The target is a holin from Johnsonvirus.

Target sequence: MMESRNMDGELADLQQQYMDLEIHQIWATLVIAVVLSVHPESDFWFWLNTFIGTGSALFGIWAFIKSRKVKSKIYALISGG

Starting binder sequence: SRKEKMLEKMDKRSEKMDETNVDFLLEILKLKEEDGEDSDEKAFKAIEEYVEKIMEIMMEDEKDVLQ

Predicted starting complex, target first:
Amino acid sequence: MMESRNMDGELADLQQQYMDLEIHQIWATLVIAVVLSVHPESDFWFWLNTFIGTGSALFGIWAFIKSRKVKSKIYALISGG
Amino acid sequence: SRKEKMLEKMDKRSEKMDETNVDFLLEILKLKEEDGEDSDEKAFKAIEEYVEKIMEIMMEDEKDVLQ
């Protein structure tokens, strides 16, 4: 039975998930920075910019929260065995 | 052990990533609040530096292999 390989495979999968979530946080951070740096010249661009910024902030918060959960699972797997 | 060292490396990287993201956003917010004549140029430079810092953090393991 491949239980030890399944455990190593689970660790590798969690590490990949953590990496993916870090990348998501990077993209959210960049979009927020661009949104904050834009100078909207019309009401339409102001609301569109605000909508994109708000969505990116919520996405970034979700990615951060999920990454903390994945990190906790990694700690538990390594420490608890 | 190897797994404990892996966990320590992950923690250090996670702290660098979190600090880098927060410092970058705070800098952008400061530039927006100042709204100086050269704030757009400074924001562009800050974005470039952020990307470079992120790439260094993401490639840190490869540098260890080269040594």

Every structure and effect on binding described here comes from computation, not experiment.

## Step 1: Positions 28 and 47

Can I order the binder with I28->E and I47->V without worrying about losing binding? No, predicted binding drops. On the binder's first helix, I28 rests against the target's A33 and L36, while E28 keeps only A33, and its charge probably suits this nonpolar patch poorly. On the second helix, V47 loses isoleucine's faint contact with the target's L30 and V34. The starting sequence remains the working design.

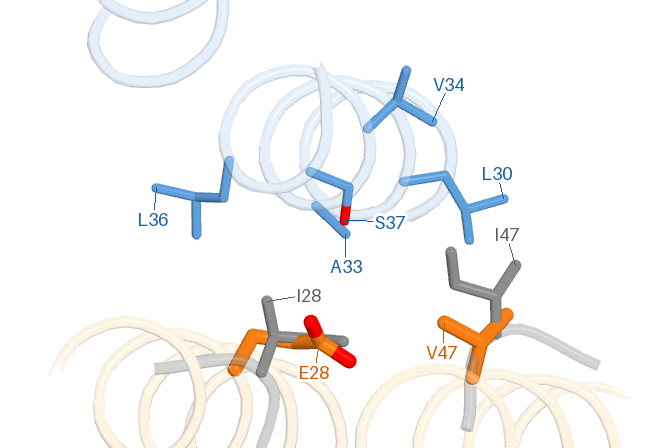
I28->E and I47->V near the target's L30, A33, V34 and L36, with old side chains gray, new ones orange and target residues blue. Only one of the repeated predictions is pictured each time, with dashes for its possible hydrogen bonds; the text follows the consensus of the predictions, so the two can differ.

## Step 2: Positions 24 and 40

Which way does affinity move with F24->L and D40->L? It is predicted to stay about level. The smaller L24 keeps the target's A33 but loses T29. On the second helix, L40 trades a hydrogen bond to the target's H39 for packing against S37, and the binder's I47 gains A33, perhaps offsetting the losses. Neither change is kept.

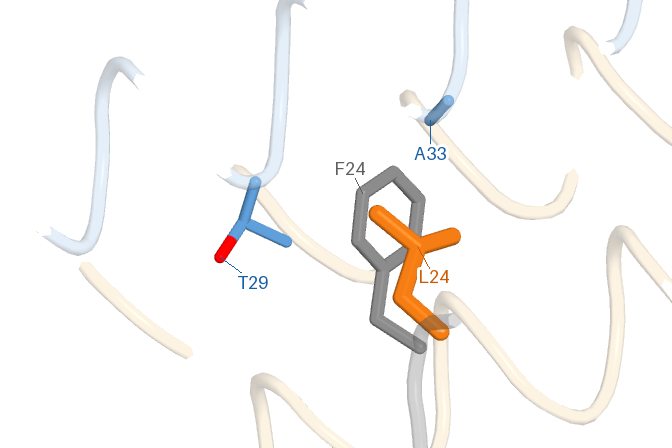
F24->L beside the target's T29 and A33.

## Step 3: Positions 7 and 24

Would dropping L7->I with F24->I from the panel mean missing a better binder? No, modelled binding is about the same. I7, also nonpolar, keeps leucine's hold on the target's Y75 and I78. I24 only grazes the target's T29 and A33, but the binder's F44 and I47 gain contacts nearby. The working design stands.

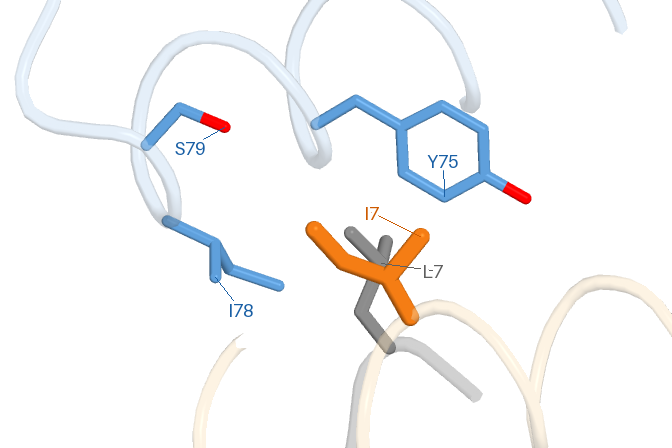
L7->I beside the target's Y75 and I78.

## Step 4: Positions 10 and 35

With M10->R and D35->N, is binding tighter, looser or the same? Looser, by prediction, so both are discarded. M10 lies against the target's K71 and I74, whereas R10 merely brushes M19, possibly because its positive charge is unwelcome near K71. In the binder's loop, N35 loses a marginal contact with the target's H39.

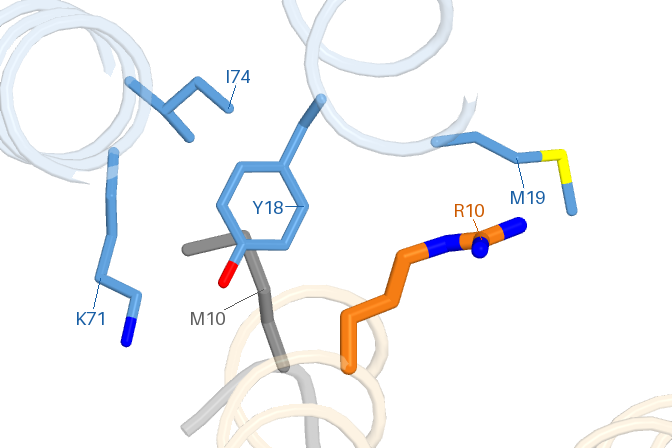
M10->R among the target's Y18, M19, K71 and I74.

## Step 5: Positions 17 and 20

Can I order M17->Y with T20->A without risking binding? Yes, binding is expected to improve. Midway along the first helix, Y17 covers the target's E22 and I26 as methionine did, and the binder's Y50 now reaches I26 too. A broad ring may fill this spot better. Position 20 has no lasting target contact either way, but alanine favors helices and could contribute. This becomes the working design.

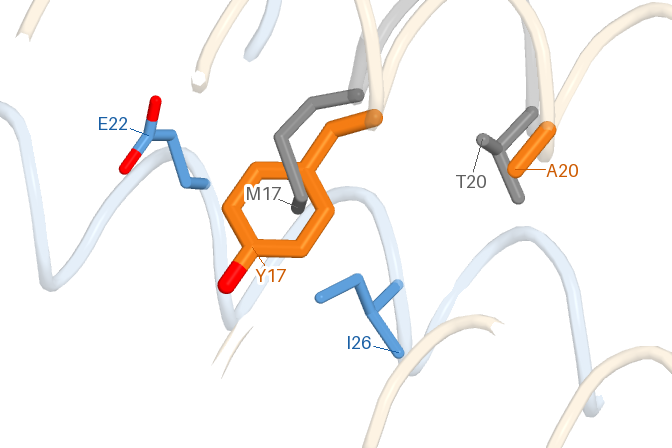
M17->Y and T20->A with the target's E22 and I26.

## Step 6: Positions 3 and 28

Where does affinity go with K3->I and I28->M? Essentially nowhere, in the model. Near the binder's N-terminus, I3 gives up lysine's salt bridge to the target's D8 but still touches I78. M28 stays nonpolar and holds the target's A33, though not L36. These losses seem tolerable, but neither change is adopted.

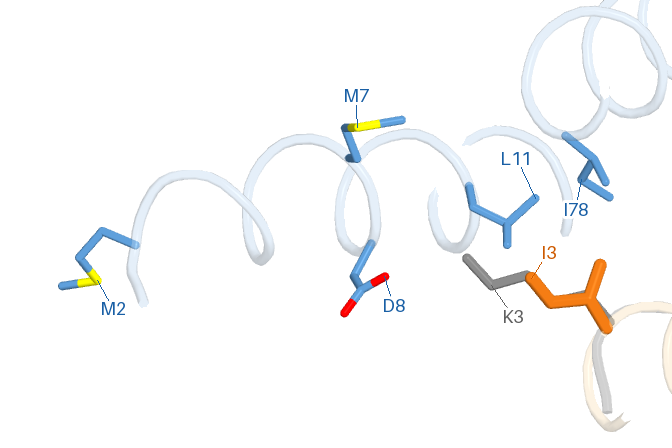
K3->I near the target's D8, L11 and I78.

## Step 7: Positions 17 and 43

If I skip Y17->E with A43->E, do I miss a better binder? No, skip it: predicted binding falls sharply. E17 loses the target's I26 and puts a negative charge beside the target's E22, a likely source of repulsion. On the second helix, E43 turns a faint contact with the target's S37 into a hydrogen bond, which does not rescue the pair.

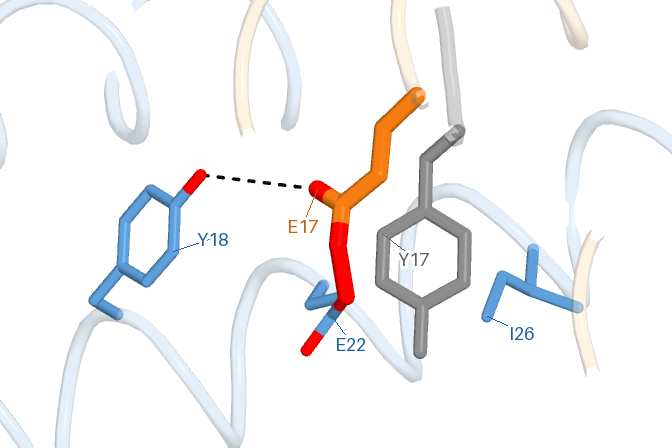
Y17->E near the target's Y18, E22 and I26.

## Step 8: Positions 18 and 50

What is the verdict on D18->W with Y50->A? Predicted binding is far looser, and the pair is rejected. No reliable bound structure emerges, so the new contacts are unknown. D18 only skimmed the target's Q25 and R68, while Y50 spanned I26, T29 and L30. Removing that ring may leave a gap, though the bulky tryptophan could also be responsible.

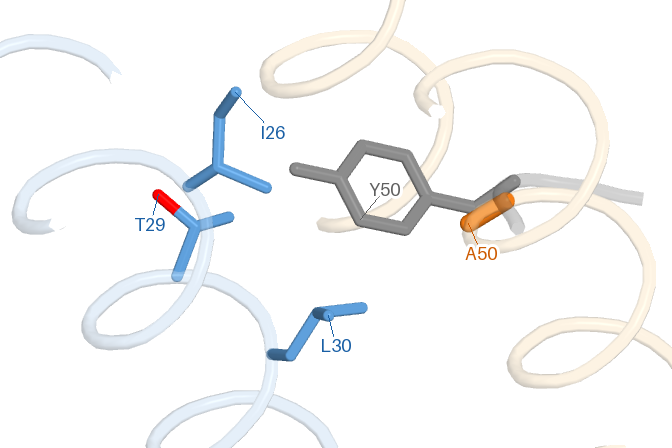
Y50->A with the target's I26, T29 and L30.

## Step 9: Positions 28 and 40

Is it safe for binding to order I28->R with D40->Q? No, modelled binding declines, and neither is kept. R28 retains the target's L36 and forms hydrogen bonds to its backbone and to S37, but loses A33. Q40 leaves the target's H39 for the backbone of S37. As in step 1, a charge at 28 may be a poor substitute for nonpolar packing.

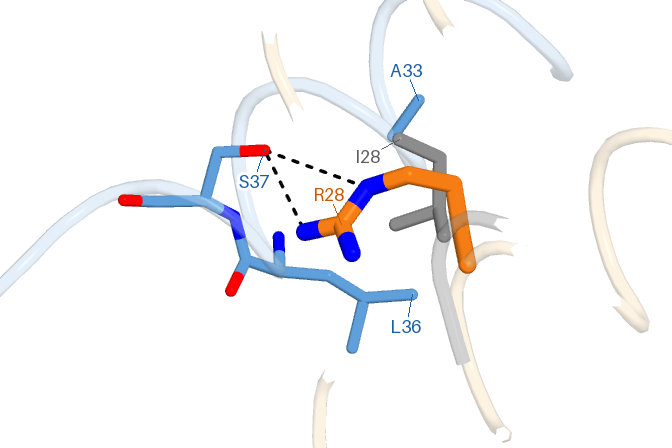
I28->R near the target's A33, L36 and S37.

## Step 10: Positions 17 and 24

In which direction do Y17->M and F24->V take affinity? Downward, the model predicts. M17 touches the target's I26 but not E22, and the binder's Y50 loses I26. V24 leaves the target's A33 and scarcely reaches T29, while the binder's L25 and I47 take up A33. Since earlier pairs tolerated smaller residues at 24, losing tyrosine is the likelier cause. The working design stays.

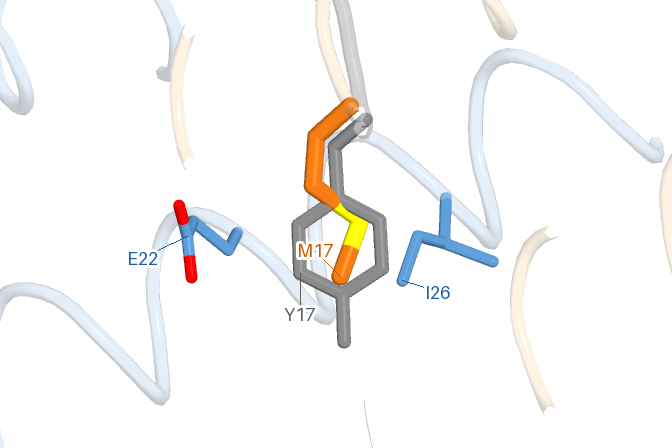
Y17->M beside the target's E22 and I26.

## Step 11: Positions 14 and 17

Would leaving out S14->Q with Y17->F cost me a better binder? No, leave it out, as computed binding weakens. The small S14 hydrogen-bonds to the target's Y18, while the longer Q14 bonds to K71 instead. F17 still covers the target's E22 and I26 but lacks tyrosine's hydroxyl, and the binder's Y50 again loses I26. Either change could account for the decline.

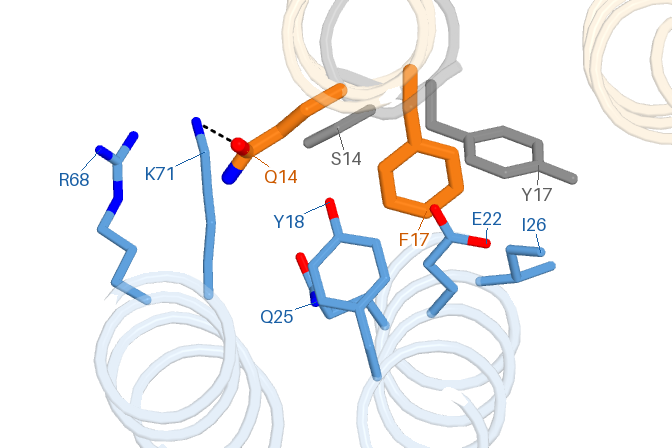
S14->Q and Y17->F near the target's Y18, E22, I26 and K71.

## Step 12: Positions 29 and 32

Tighter, looser or unchanged with L29->W and K32->W? The prediction is looser, so both are set aside. Late in the first helix, L29 and K32 lie against the target's L36. W29 hardly reaches it, and W32 keeps the packing but loses lysine's hydrogen bond to its backbone. Such large rings may fit awkwardly here.

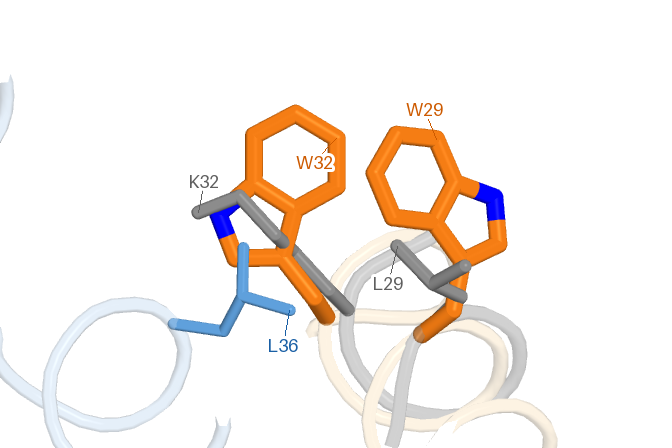
L29->W and K32->W around the target's L36.

## Step 13: Positions 11 and 24

Can I order D11->E with F24->V and keep binding? Yes, it is expected to hold about steady. The longer E11 loses the salt bridge to the target's K71 but keeps the hydrogen bond to Y75 and leans against it. V24 again withdraws from the target's A33 as the binder's L25 and I47 engage it. The pair is not carried forward.

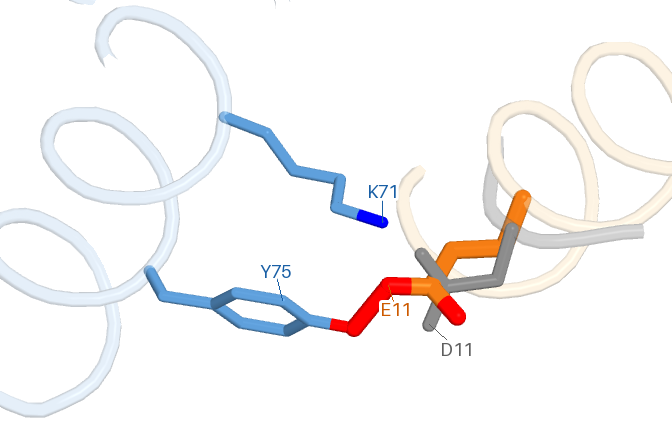
D11->E beside the target's K71 and Y75.

## Step 14: Positions 24 and 65

How does affinity shift with F24->V and V65->A? Upward, by prediction. V24 gives up phenylalanine's packing on the target's T29 and A33, while the binder's L25 and I47 gain A33 and its F44 gains S37. Removing the ring may let these neighbors settle closer. Position 65, near the C-terminus, has no stable target contact before or after. Earlier pairs containing V24 brought no gain, so it cannot take sole credit. Both changes enter the working design.

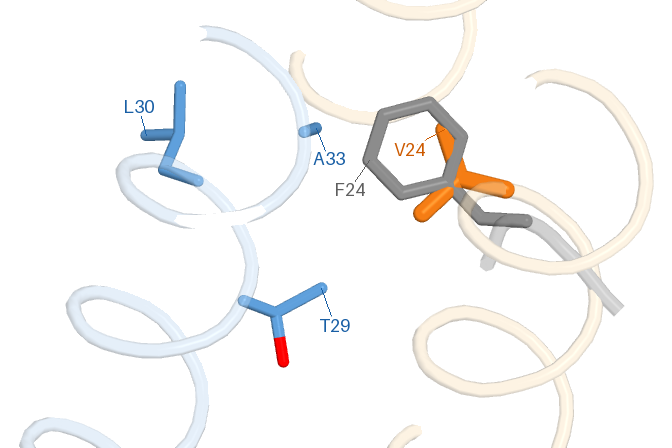
F24->V near the target's T29, L30 and A33.

## Step 15: Positions 28 and 35

Would I overlook a better binder by dropping I28->V with D35->G? No, predicted binding is much the same, and neither is kept. The shorter V28 holds the target's L36 but loses A33. Like methionine, it suggests that nonpolar character matters more here than exact shape. Loop position 35 makes no steady target contact with either residue.

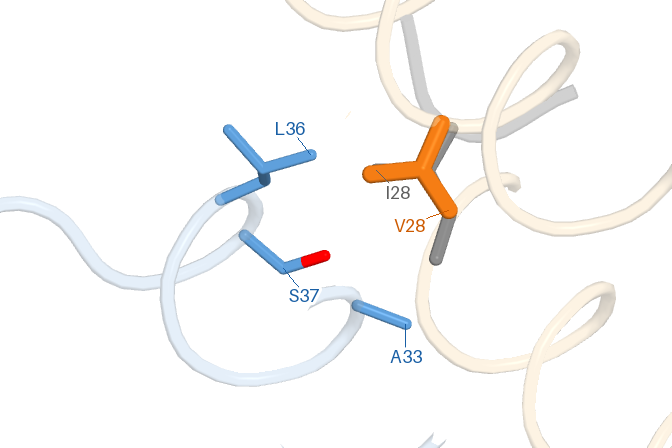
I28->V near the target's A33, L36 and S37.

## Step 16: Positions 32 and 43

What is the call on K32->R with A43->M? About the same computed binding. R32 preserves lysine's hydrogen bond to the backbone of the target's L36 and adds packing there. M43 reaches the target's S37 more fully than alanine, but the binder's I28 loses A33, perhaps cancelling the gains. The working design is unchanged.

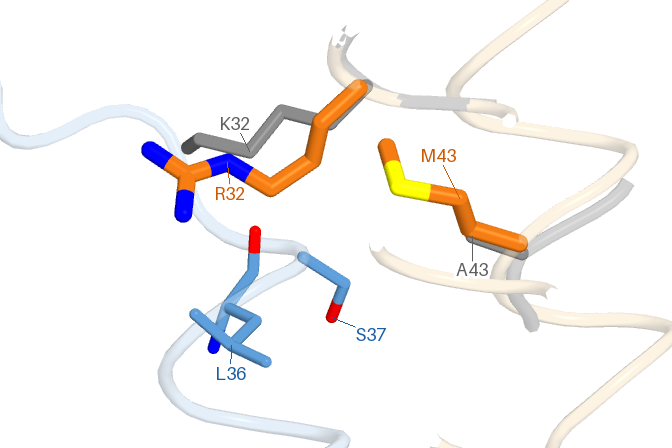
K32->R and A43->M beside the target's L36 and S37.

## Step 17: Positions 17 and 20

Can I order Y17->M with A20->T without sacrificing binding? No, a large drop is predicted, and both are rejected. This reverses step 5. M17 keeps the target's I26 but loses E22, and position 20 remains without steady contact. Together with step 10, this points toward tyrosine, although the modest contact difference hardly explains so large a fall.

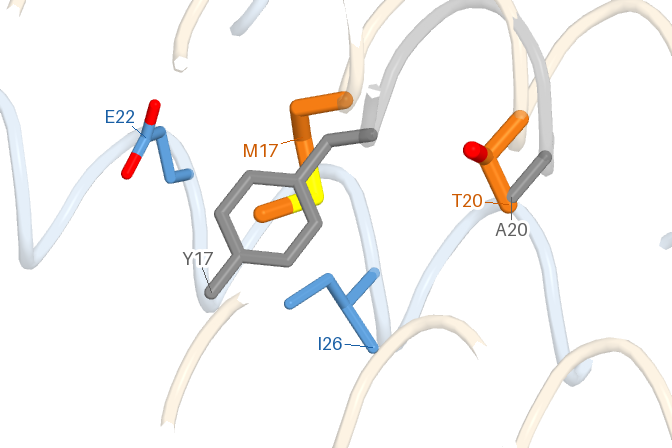
Y17->M and A20->T with the target's E22 and I26.

## Step 18: Positions 43 and 48

Which way do A43->M and E48->I push affinity? Neither way appreciably, in the model. M43 again settles against the target's S37, but the binder's F44 loses S37 and its I28 loses A33, so packing seems merely redistributed. Position 48, on the second helix, has no lasting target contact in either form. Neither change is retained.

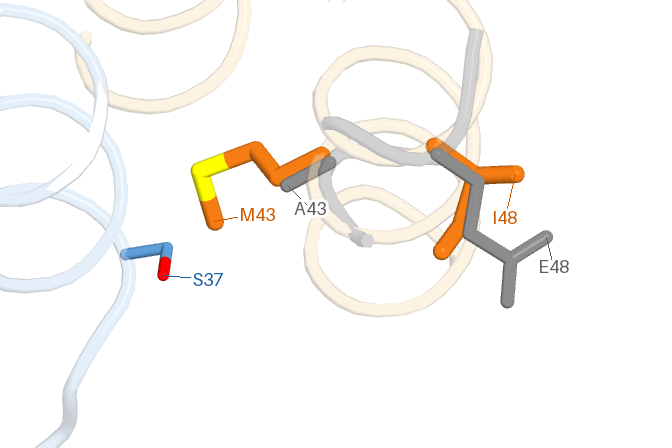
A43->M and E48->I with the target's S37.

## What the target wants

The best design is that of step 14, carrying M17->Y, T20->A, F24->V and V65->A. It is predicted to bind far better than the start, with a confidently modelled interface.

Final binder sequence: SRKEKMLEKMDKRSEKYDEANVDVLLEILKLKEEDGEDSDEKAFKAIEEYVEKIMEIMMEDEKDALQ

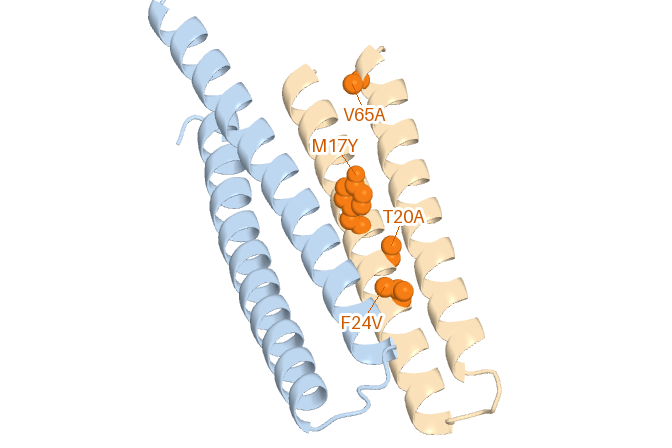
The final complex, with the target pale blue, the binder pale orange and side chains that differ from the start as orange spheres.

The predictions favor tyrosine at binder position 17, over the target's E22 and I26, with Y50 and I54 also gathered around I26. They favor nonpolar side chains at 25, 28, 29 and 47 along the target's stretch from T29 to L36, and at 6, 7 and 10 against its L11, Y18, I74, Y75 and I78. Valine suffices at 24, and the best design has alanines at 20 and 65.

Among the binder's polar residues, the favored design keeps S14 bonded to the target's Y18, R13 paired with its E22, and K32 bonded to the backbone of its L36, where arginine also serves. The salt bridges from the binder's K3 and D11 appear more dispensable.

Changes came in pairs, so individual blame is uncertain. Still, the predictions argue against an acid or methionine at 17, a charge at 28, arginine at 10, tryptophans at 29 and 32, and removing the ring at 50 while adding bulk at 18.